Client: The target is the ribonuclease P protein component from Brevibacillus.

Target sequence: MHRSHRLKKNEQFQAVFQRGSSAANKQFVLYSAKQEGQAAFRAGISVSKKIGNAVVRNRVKRLIREAVARMESDIPVGLDLVIIARPGVEAMTLEAIEQSLLHVMKRAKVIKQAPVHNGKRDGKRG

Starting nanobody, numbered sequentially: QVQLQESGGGLVQAGGSLRLSCAASGSDGIILSMGWYRQAPGKQRELVAAIFIIGILQYANSVKGRFTISRDNAANTVYLQMNSLKPEDTAVYYCNVKLISVERGAQDYWGQGTQVTVSS

Folding the sequences together gives this model.
């Protein structure tokens, strides 16, 4: 995840928590808030000390950043996100983290409009 | 079902101190935030102080330096230490707890409120 996509300032986090919406699944809590403008999205990542020591937490952060980087084109402009990892995430592969992040982002409606209907028809005509 | 047990309000002279507490029980979700709002007669309810899930604190400008919010995570209890109280702090103080669960999403819970009265 490029540095320009990172939330870093305390004030940015406060704004997301005050004004944003939240969604959860088994592995993540996701906050999302609209920016005042239409800049590229920004994301902050929080990994609790309950998840592990500093080595474990830094590995989890790195995997979450890589998963977000893989889905960057699917995330709309004008959003600030806070991704909060829950216990259990430390045992997951990158691919599992990516799938869980996609899931919670869909619940939060922060993925660009994927097909609203069953939009793939590939040769079966009923 | 979440229950909030508030305590610590009352009458105090200006310059005095009070400590509010709020214990949350029966929660099935993840606590997103805990804190206090206050409402004076004829005014809208306003945030006083909050602790968010990742430990980010927020204070109203009018109470910075005088009020301190803290949390006991083991007891799911939040405390507001109110020092150097002024008559302007007179209000009903409401505990607020915000929870999220996979099944029910985000929900706000409010205490019944406790009166704080600061005499001049």
């Amino acid at each position: 995840m490029h540095r320009s996509h990172r939330l870093k300032k305390n004030e940015q986090f406060q704004a997301v928590f005050q004004r944003g919406s939240s969604a959860a699944n088994k592995q993540f809590v996701l906050y999302s808030a609209k920016q005042e403008g239409q800049a590229a999205f920004r994301a902050g990542i929080s990994v609790s000390k309950k998840i592990g020591n500093a080595v474990v937490r830094n590995r989890v952060k790195r995997l979450i950043r890589e998963a977000v980087a893989r889905m960057e084109s699917d995330i709309p402009v004008g959003l600030d996100l806070v991704i909060i990892a829950r216990p259990g995430v430390e045992a997951m592969t990158l691919e599992a983290i990516e799938q869980s992040l996609l899931h919670v982002m869909k619940r939060a409606k922060v993925i660009k409009q994927a097909p609203v209907h069953n939009g793939k028809r590939d040769g079966k005509r009923g | 079902q979440v229950q909030l047990q508030e305590s610590g309000g009352g009458l105090v002279q200006a310059g005095g101190s009070l400590r509010l507490s709020c214990a949350a029980s029966g929660s099935d979700g993840i606590i997103l935030s805990m804190g206090w709002y206050r409402q004076a007669p004829g005014k809208q309810r306003e945030l006083v102080a909050a602790i968010f899930i990742i430990g980010i604190l927020q204070y109203a400008n009018s109470v910075k330096g005088r009020f301190t919010i803290s949390r006991d995570n083991a007891a799911n209890t939040v405390y507001l230490q109110m020092n150097s109280l002024k008559p302007e702090d007179t209000a009903v103080y409401y505990c607020n707890v915000k929870l999220i669960s996979v099944e029910r999403g985000a929900q706000d819970y409010w205490g019944q409120g406790t009166q704080v009265t600061v005499s001049s």

Consultant: Every structure and outcome here is a computed prediction, not a measurement.

Client: What happens with L32F, F52L and V102I, one swap in each of the binder's CDR loops?

Consultant: They are predicted to impair binding severely, so the starting design remains the parent sequence. There, binder Leu32 rests against target Tyr31, Phe52 against Phe17, and Val102 against Asn25, with a backbone hydrogen bond to Arg107 too. The mutant cannot be placed reliably, leaving its contacts unknown.

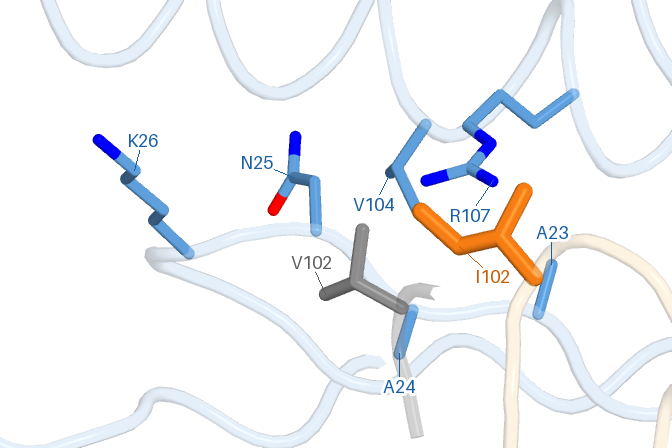
V102I overlaid on the parent pose near target Asn25 and Arg107, with the old side chain gray, the new one orange and target residues blue. Here and below, any dashes link polar atoms that lie close in one sampled model; the discussion ignores those that don't recur across predictions.

Client: And F52L with L57T and V102K?

Consultant: This mutant is also predicted to impair binding greatly, and has no dependable pose. It removes the aromatic ring facing target Phe17 and puts a long, charged lysine where valine meets target Asn25. Binder Leu57 makes a backbone hydrogen bond to target Gln14, which may depend less on its side chain.

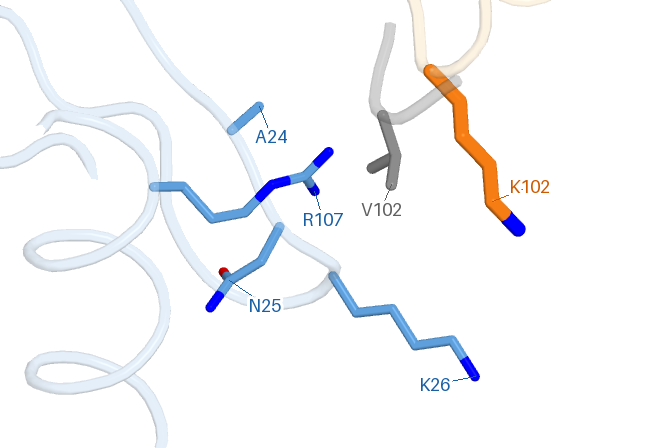
V102K overlaid on the parent pose, beside target Asn25, Lys26 and Arg107.

Client: What about F52Y and Q58S, both in CDR2?

Consultant: The pair is predicted to improve binding and enters the parent sequence. Binder Tyr52 keeps a ring against target Phe17 while adding a hydroxyl. Binder Gln58 only grazes target Gln14 and Gln18, whereas the shorter serine sits against Gln18 and hydrogen-bonds to it. Either swap could supply the gain.

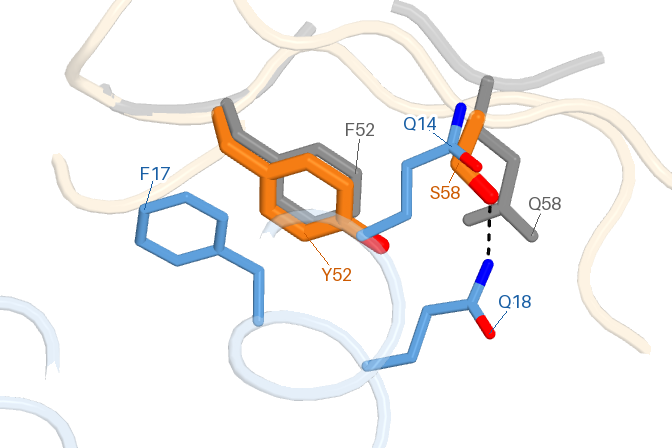
Q58S and F52Y with target Gln14, Phe17 and Gln18.

Client: How do L32V and S58A fare?

Consultant: They are predicted to impair binding and are dropped. The smaller Val32 still reaches target Tyr31. Binder Ala58 lies against target Gln14 but, lacking a hydroxyl, gives up the hydrogen bond to Gln18. That loss or a looser fit at position 32 might be responsible.

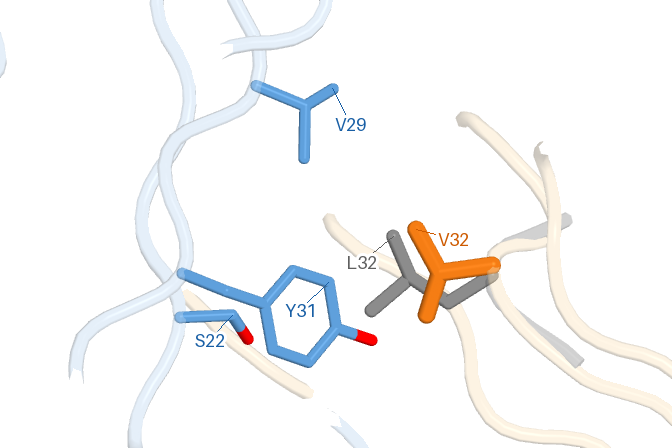
L32V with target Ser22, Val29 and Tyr31.

Client: Suppose L32V comes with I56Y instead?

Consultant: That is predicted to impair binding sharply. Binder Ile56 nestles among Phe13, Gln14 and Phe17 on a target helix, and the mutant finds no trustworthy placement. Since Val32 allows a pose in the previous mutant, I suspect the bulky tyrosine fits this spot poorly.

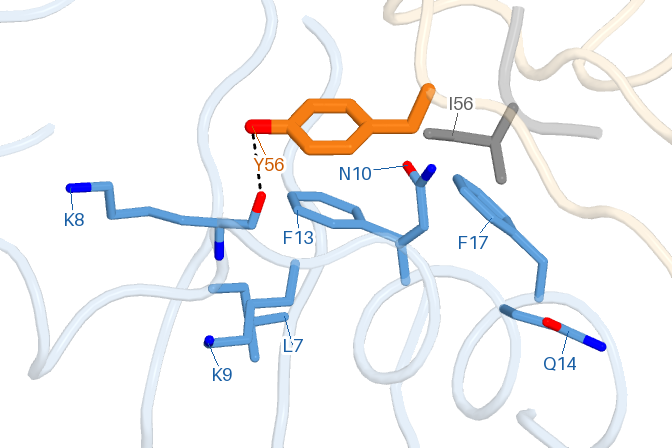
I56Y with target Asn10, Phe13, Gln14 and Phe17.

Client: What do L57T and the CDR3 swaps L99E, E103D and R104G do?

Consultant: Together they are predicted to improve binding, and all are carried forward. Thr57 preserves the backbone hydrogen bond to target Gln14. Binder positions 99 and 104 make no lasting contact before or after, while Asp103 begins to brush target Arg107. Elsewhere, binder Ile30 gains target Val29, and binder Ile53 eases away from target Phe17. A more negative CDR3 may suit this basic target, though the contacts offer no clear explanation.

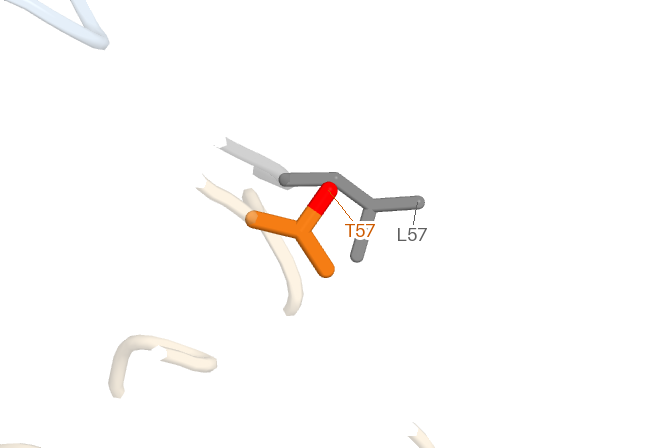
L57T, with no target residue near enough to draw.

Client: Next, Y52L, I100V and A106M?

Consultant: A large impairment of binding is predicted, with no credible pose. Leu52 again removes the ring facing target Phe17. Valine shortens binder Ile100, which lies along Ser22, Ala23 and Ala24 of a target strand, and methionine enlarges Ala106, which just skims target Ser22. Their effects cannot be separated.

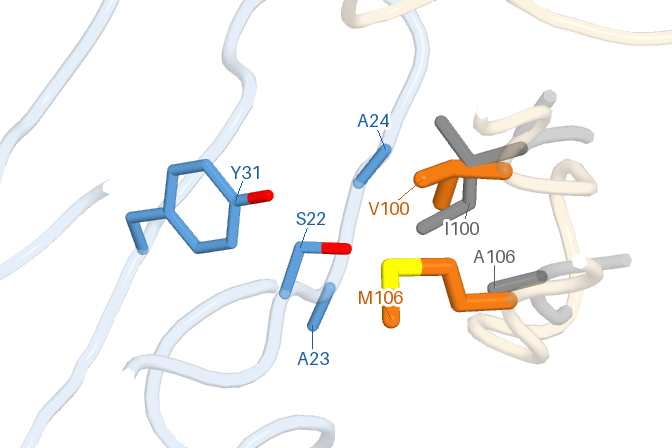
I100V and A106M with target Ser22, Ala23, Ala24 and Tyr31.

Client: How about I30L, I53L and T57E?

Consultant: These are predicted to impair binding. In CDR1, Ile30 presses against target Val29 and Arg86, but leucine, branching farther from the backbone, hardly reaches them. Binder Leu32 also shifts from target Tyr31 to Val29. Leu53 makes firmer contact with target Ile84 and Glu57 retains the backbone bond to target Gln14, apparently without compensating.

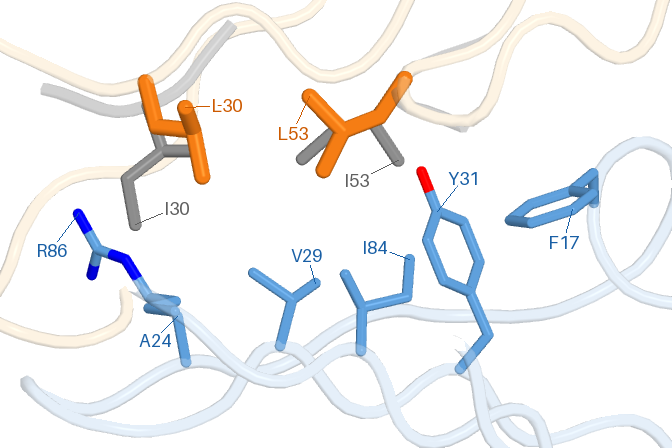
I30L and I53L with target Val29, Tyr31, Ile84 and Arg86.

Client: And L32F, I54W, I56Y and S58H together?

Consultant: Predicted binding is heavily impaired, and no reliable pose emerges. In the parent sequence, Ile54 fits against target Phe17, Ser46 and Ile84, while Leu32, Ile56 and Ser58 meet the target's Tyr31, helix face and Gln18, respectively. Every swap introduces a larger, ring-bearing side chain, so crowding is plausible.

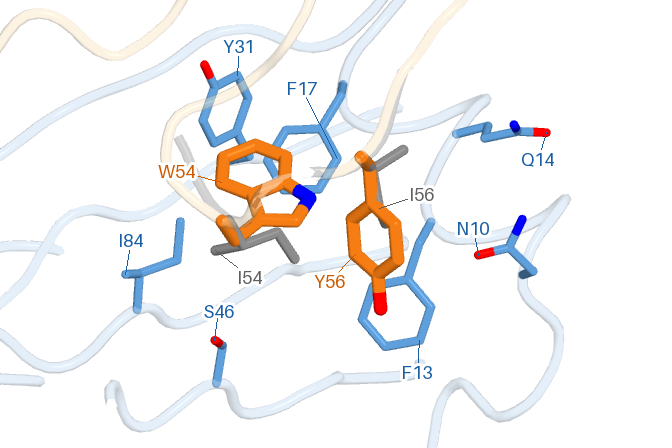
I54W and I56Y overlaid on the parent pose, near target Phe13, Phe17, Ser46 and Ile84.

Client: What comes of I30L, S58D, I100L and V102Y?

Consultant: The combination is predicted to impair binding greatly. Leu30 loosens from target Val29 and Arg86, and Leu100 loses target Ser22. Tyr102 gives up valine's contact with target Asn25 and its backbone bond to Arg107. Asp58 moves from target Gln18 to Gln14, which binder Ile56 lets go. The damage seems spread across all the loops.

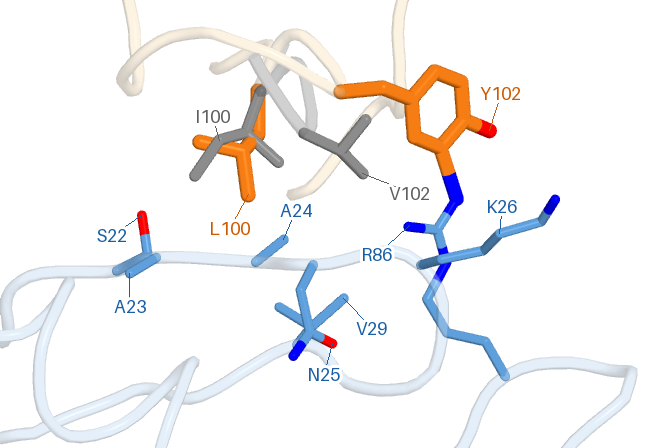
I100L and V102Y with target Ser22, Ala23, Ala24 and Asn25.

Client: What about I30L with I54R and I56F?

Consultant: This too is predicted to impair binding severely, leaving the placement uncertain. Arginine brings a charge to where binder Ile54 meets the hydrophobic target residues Phe17 and Ile84, and burying a charge is usually costly. Phe56 may also crowd the target helix, and Leu30 has made poorer contact before.

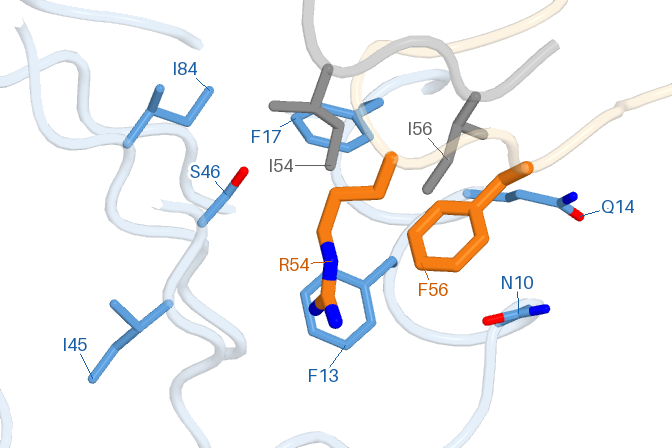
I56F and I54R with target Phe13, Phe17, Ser46 and Ile84.

Client: And D28T in CDR1, with G105P and Q107E in CDR3?

Consultant: Binding is predicted to improve, making this mutant the parent sequence. None of these positions touches the target steadily, before or after. However, binder Asp103 gains a backbone-to-backbone hydrogen bond with target Ala24 and takes over from binder Val102 in making a backbone bond to target Arg107. Proline restricts the backbone and might hold CDR3 in a suitable shape, although its effect is not isolated.

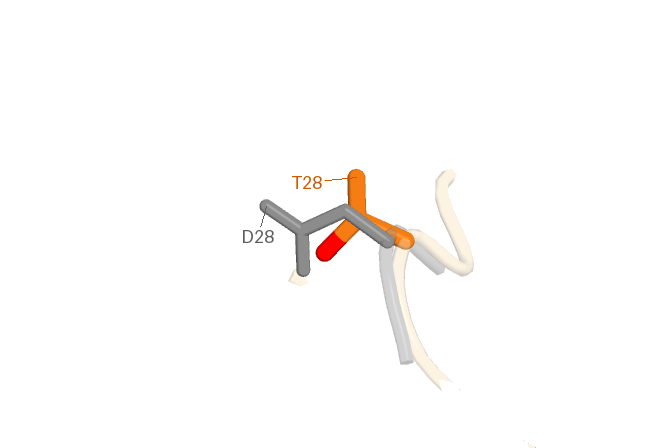
D28T, with no target residue close enough to show.

Client: How does a mutant with Y52D, I100V and S101A do?

Consultant: It is predicted to impair binding by a wide margin. Asp52 still meets target Phe17, but offers a small charged group in place of a broad ring. Val100 keeps target Ala24 while losing Ser22 and Ala23. Binder position 101 only brushes Ala24 either way, so lost nonpolar packing is the likelier cause.

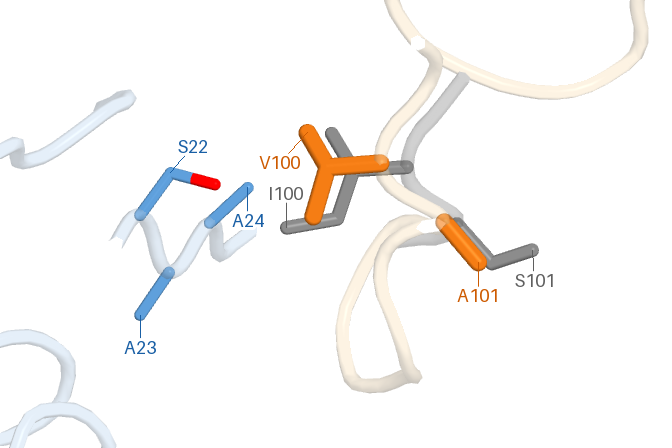
I100V and S101A with target Ser22, Ala23 and Ala24.

Client: What of I30L, L32I and T57D?

Consultant: They are predicted to impair binding strongly. Ile32 retains target Tyr31 and Asp57 the backbone bond to target Gln14, but Leu30 again slackens against target Val29 and Arg86. Binder Asp103 also loses its backbone bonds. CDR2 picks up contacts with target Asn10, Phe13 and Gln14, which seem unable to offset those losses.

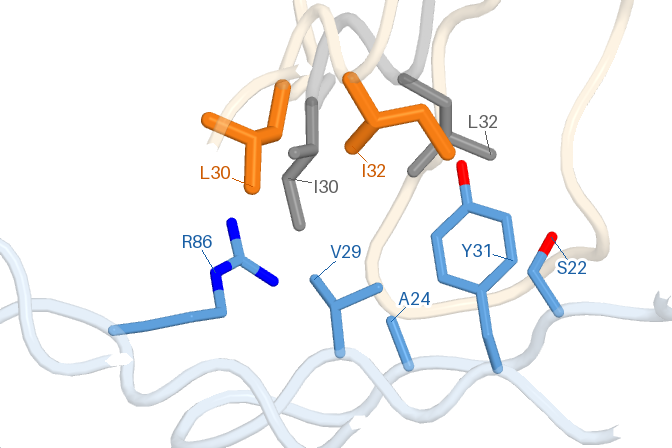
L32I and I30L with target Val29, Tyr31 and Arg86.

Client: And Y52L, I53L and D103G?

Consultant: Here the prediction is severely impaired binding, without a dependable pose. Leu52 sacrifices the ring against target Phe17, while Ile53 has only glancing contacts to lose. Binder Asp103 rests on target Asn25 and bonds to Ala24 and Arg107. Glycine can still make backbone bonds, but its flexibility might unsettle them.

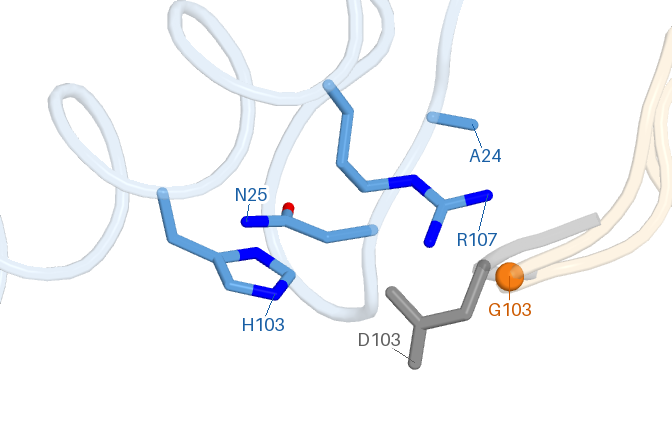
D103G with target Ala24, Asn25, His103 and Arg107.

Client: What happens with I30V and S101G?

Consultant: The pair is predicted to impair binding greatly. The shorter Val30 scarcely reaches target Val29 and Arg86. Gly101 skims target Ala24 as serine does, yet binder Asp103 loses its backbone bonds, perhaps because the loop is looser. Target Arg107 gains a salt bridge with Asp103 and a backbone bond with binder Val102, but these do not rescue the mutant.

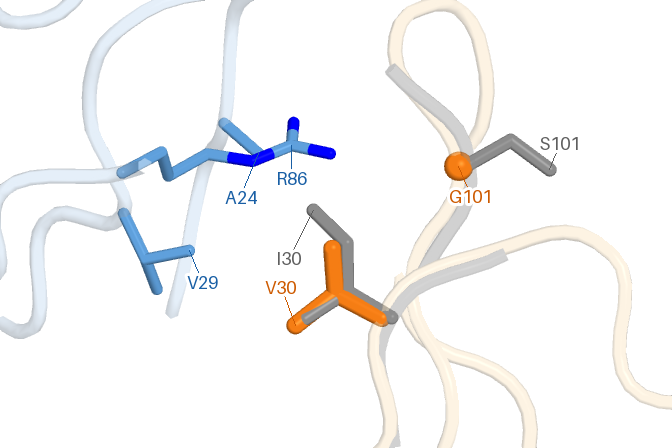
I30V and S101G with target Ala24, Val29 and Arg86.

Client: How about T28S, S58Q, I100V and G104R?

Consultant: These swaps are predicted to impair binding sharply. Val100 again loses target Ser22 and Ala23, and Asp103's backbone bonds vanish as binder Val102 regains its bond to target Arg107. Ser28 and Arg104 make no stable contact. Gln58 hydrogen-bonds to target Gln18, which Ser58 by now only grazes, so that bond does not ensure a gain.

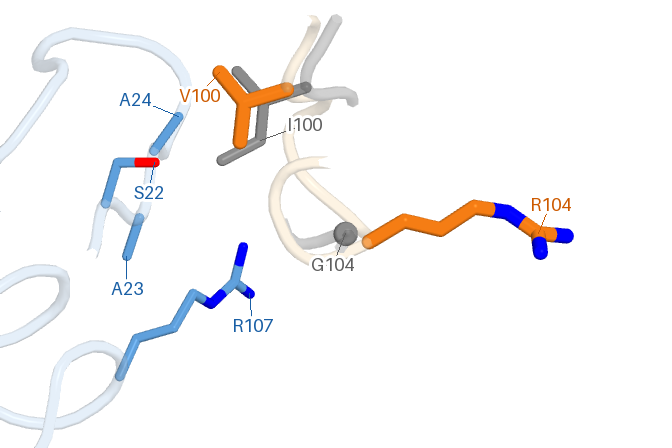
I100V and G104R with target Ser22, Ala23, Ala24 and Arg107.

Client: And I30V, I56P, S58D and V102T?

Consultant: Predicted binding is again greatly impaired. Pro56 keeps target Phe17 but loses Phe13 and Gln14. Thr102 keeps target Asn25 and gains a backbone bond to Arg107, yet loses Lys26, while binder Asp103's backbone bonds disappear. Val30 holds its contacts this time and Asp58 hydrogen-bonds to target Gln18, so suspicion falls more on positions 56 and 102.

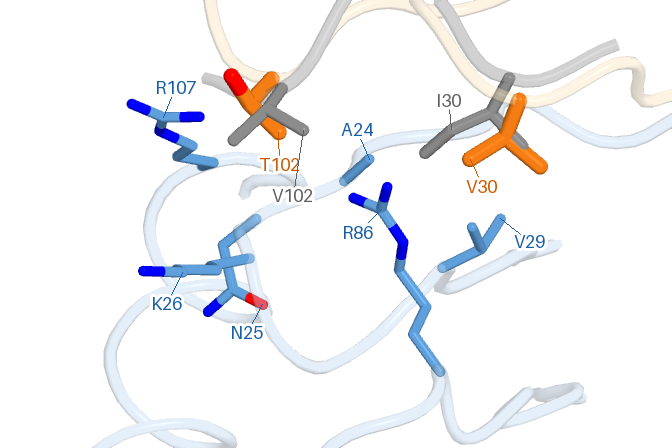
V102T and I30V with target Asn25, Lys26, Val29, Arg86 and Arg107.

Client: Which design is best overall?

Consultant: The one carrying D28T, F52Y, L57T, Q58S, L99E, E103D, R104G, G105P and Q107E. It is predicted to bind far better than the starting nanobody, with a confidently modelled interface.

Final sequence: QVQLQESGGGLVQAGGSLRLSCAASGSTGIILSMGWYRQAPGKQRELVAAIYIIGITSYANSVKGRFTISRDNAANTVYLQMNSLKPEDTAVYYCNVKEISVDGPAEDYWGQGTQVTVSS

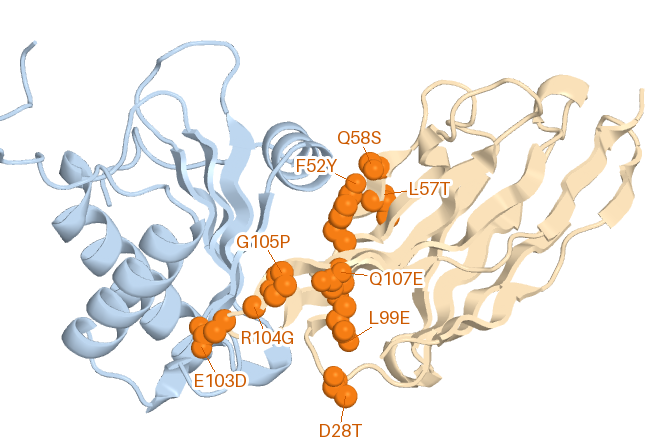
The whole final complex, with the target pale blue, the binder pale orange and side chains that differ from the start as orange spheres.

Client: So what does this target want from a binder?

Consultant: The predictions favor closely fitted hydrophobic side chains, though every mutant combines swaps, so individual preferences are inferred. In CDR2, that means an aromatic residue at 52 against target Phe17, isoleucine at 54 against Phe17 and Ile84, and isoleucine at 56 against Phe13, Gln14 and Phe17. Position 57 keeps its backbone bond to target Gln14 with varied side chains. In CDR1, Ile30 suits target Val29 and Arg86, and Leu32 suits target Tyr31.

In CDR3, the predictions favor Ile100 along target Ser22 to Ala24, a compact Val102 against target Asn25 and Lys26, and an acidic, possibly stiffer loop that lets Asp103 make backbone bonds to target Ala24 and Arg107. They argue against losing the ring at 52, putting bulk or charge at 54, placing aromatics or proline at 56, shortening or reshaping the isoleucines at 30 and 100, and introducing glycine at 101 or 103.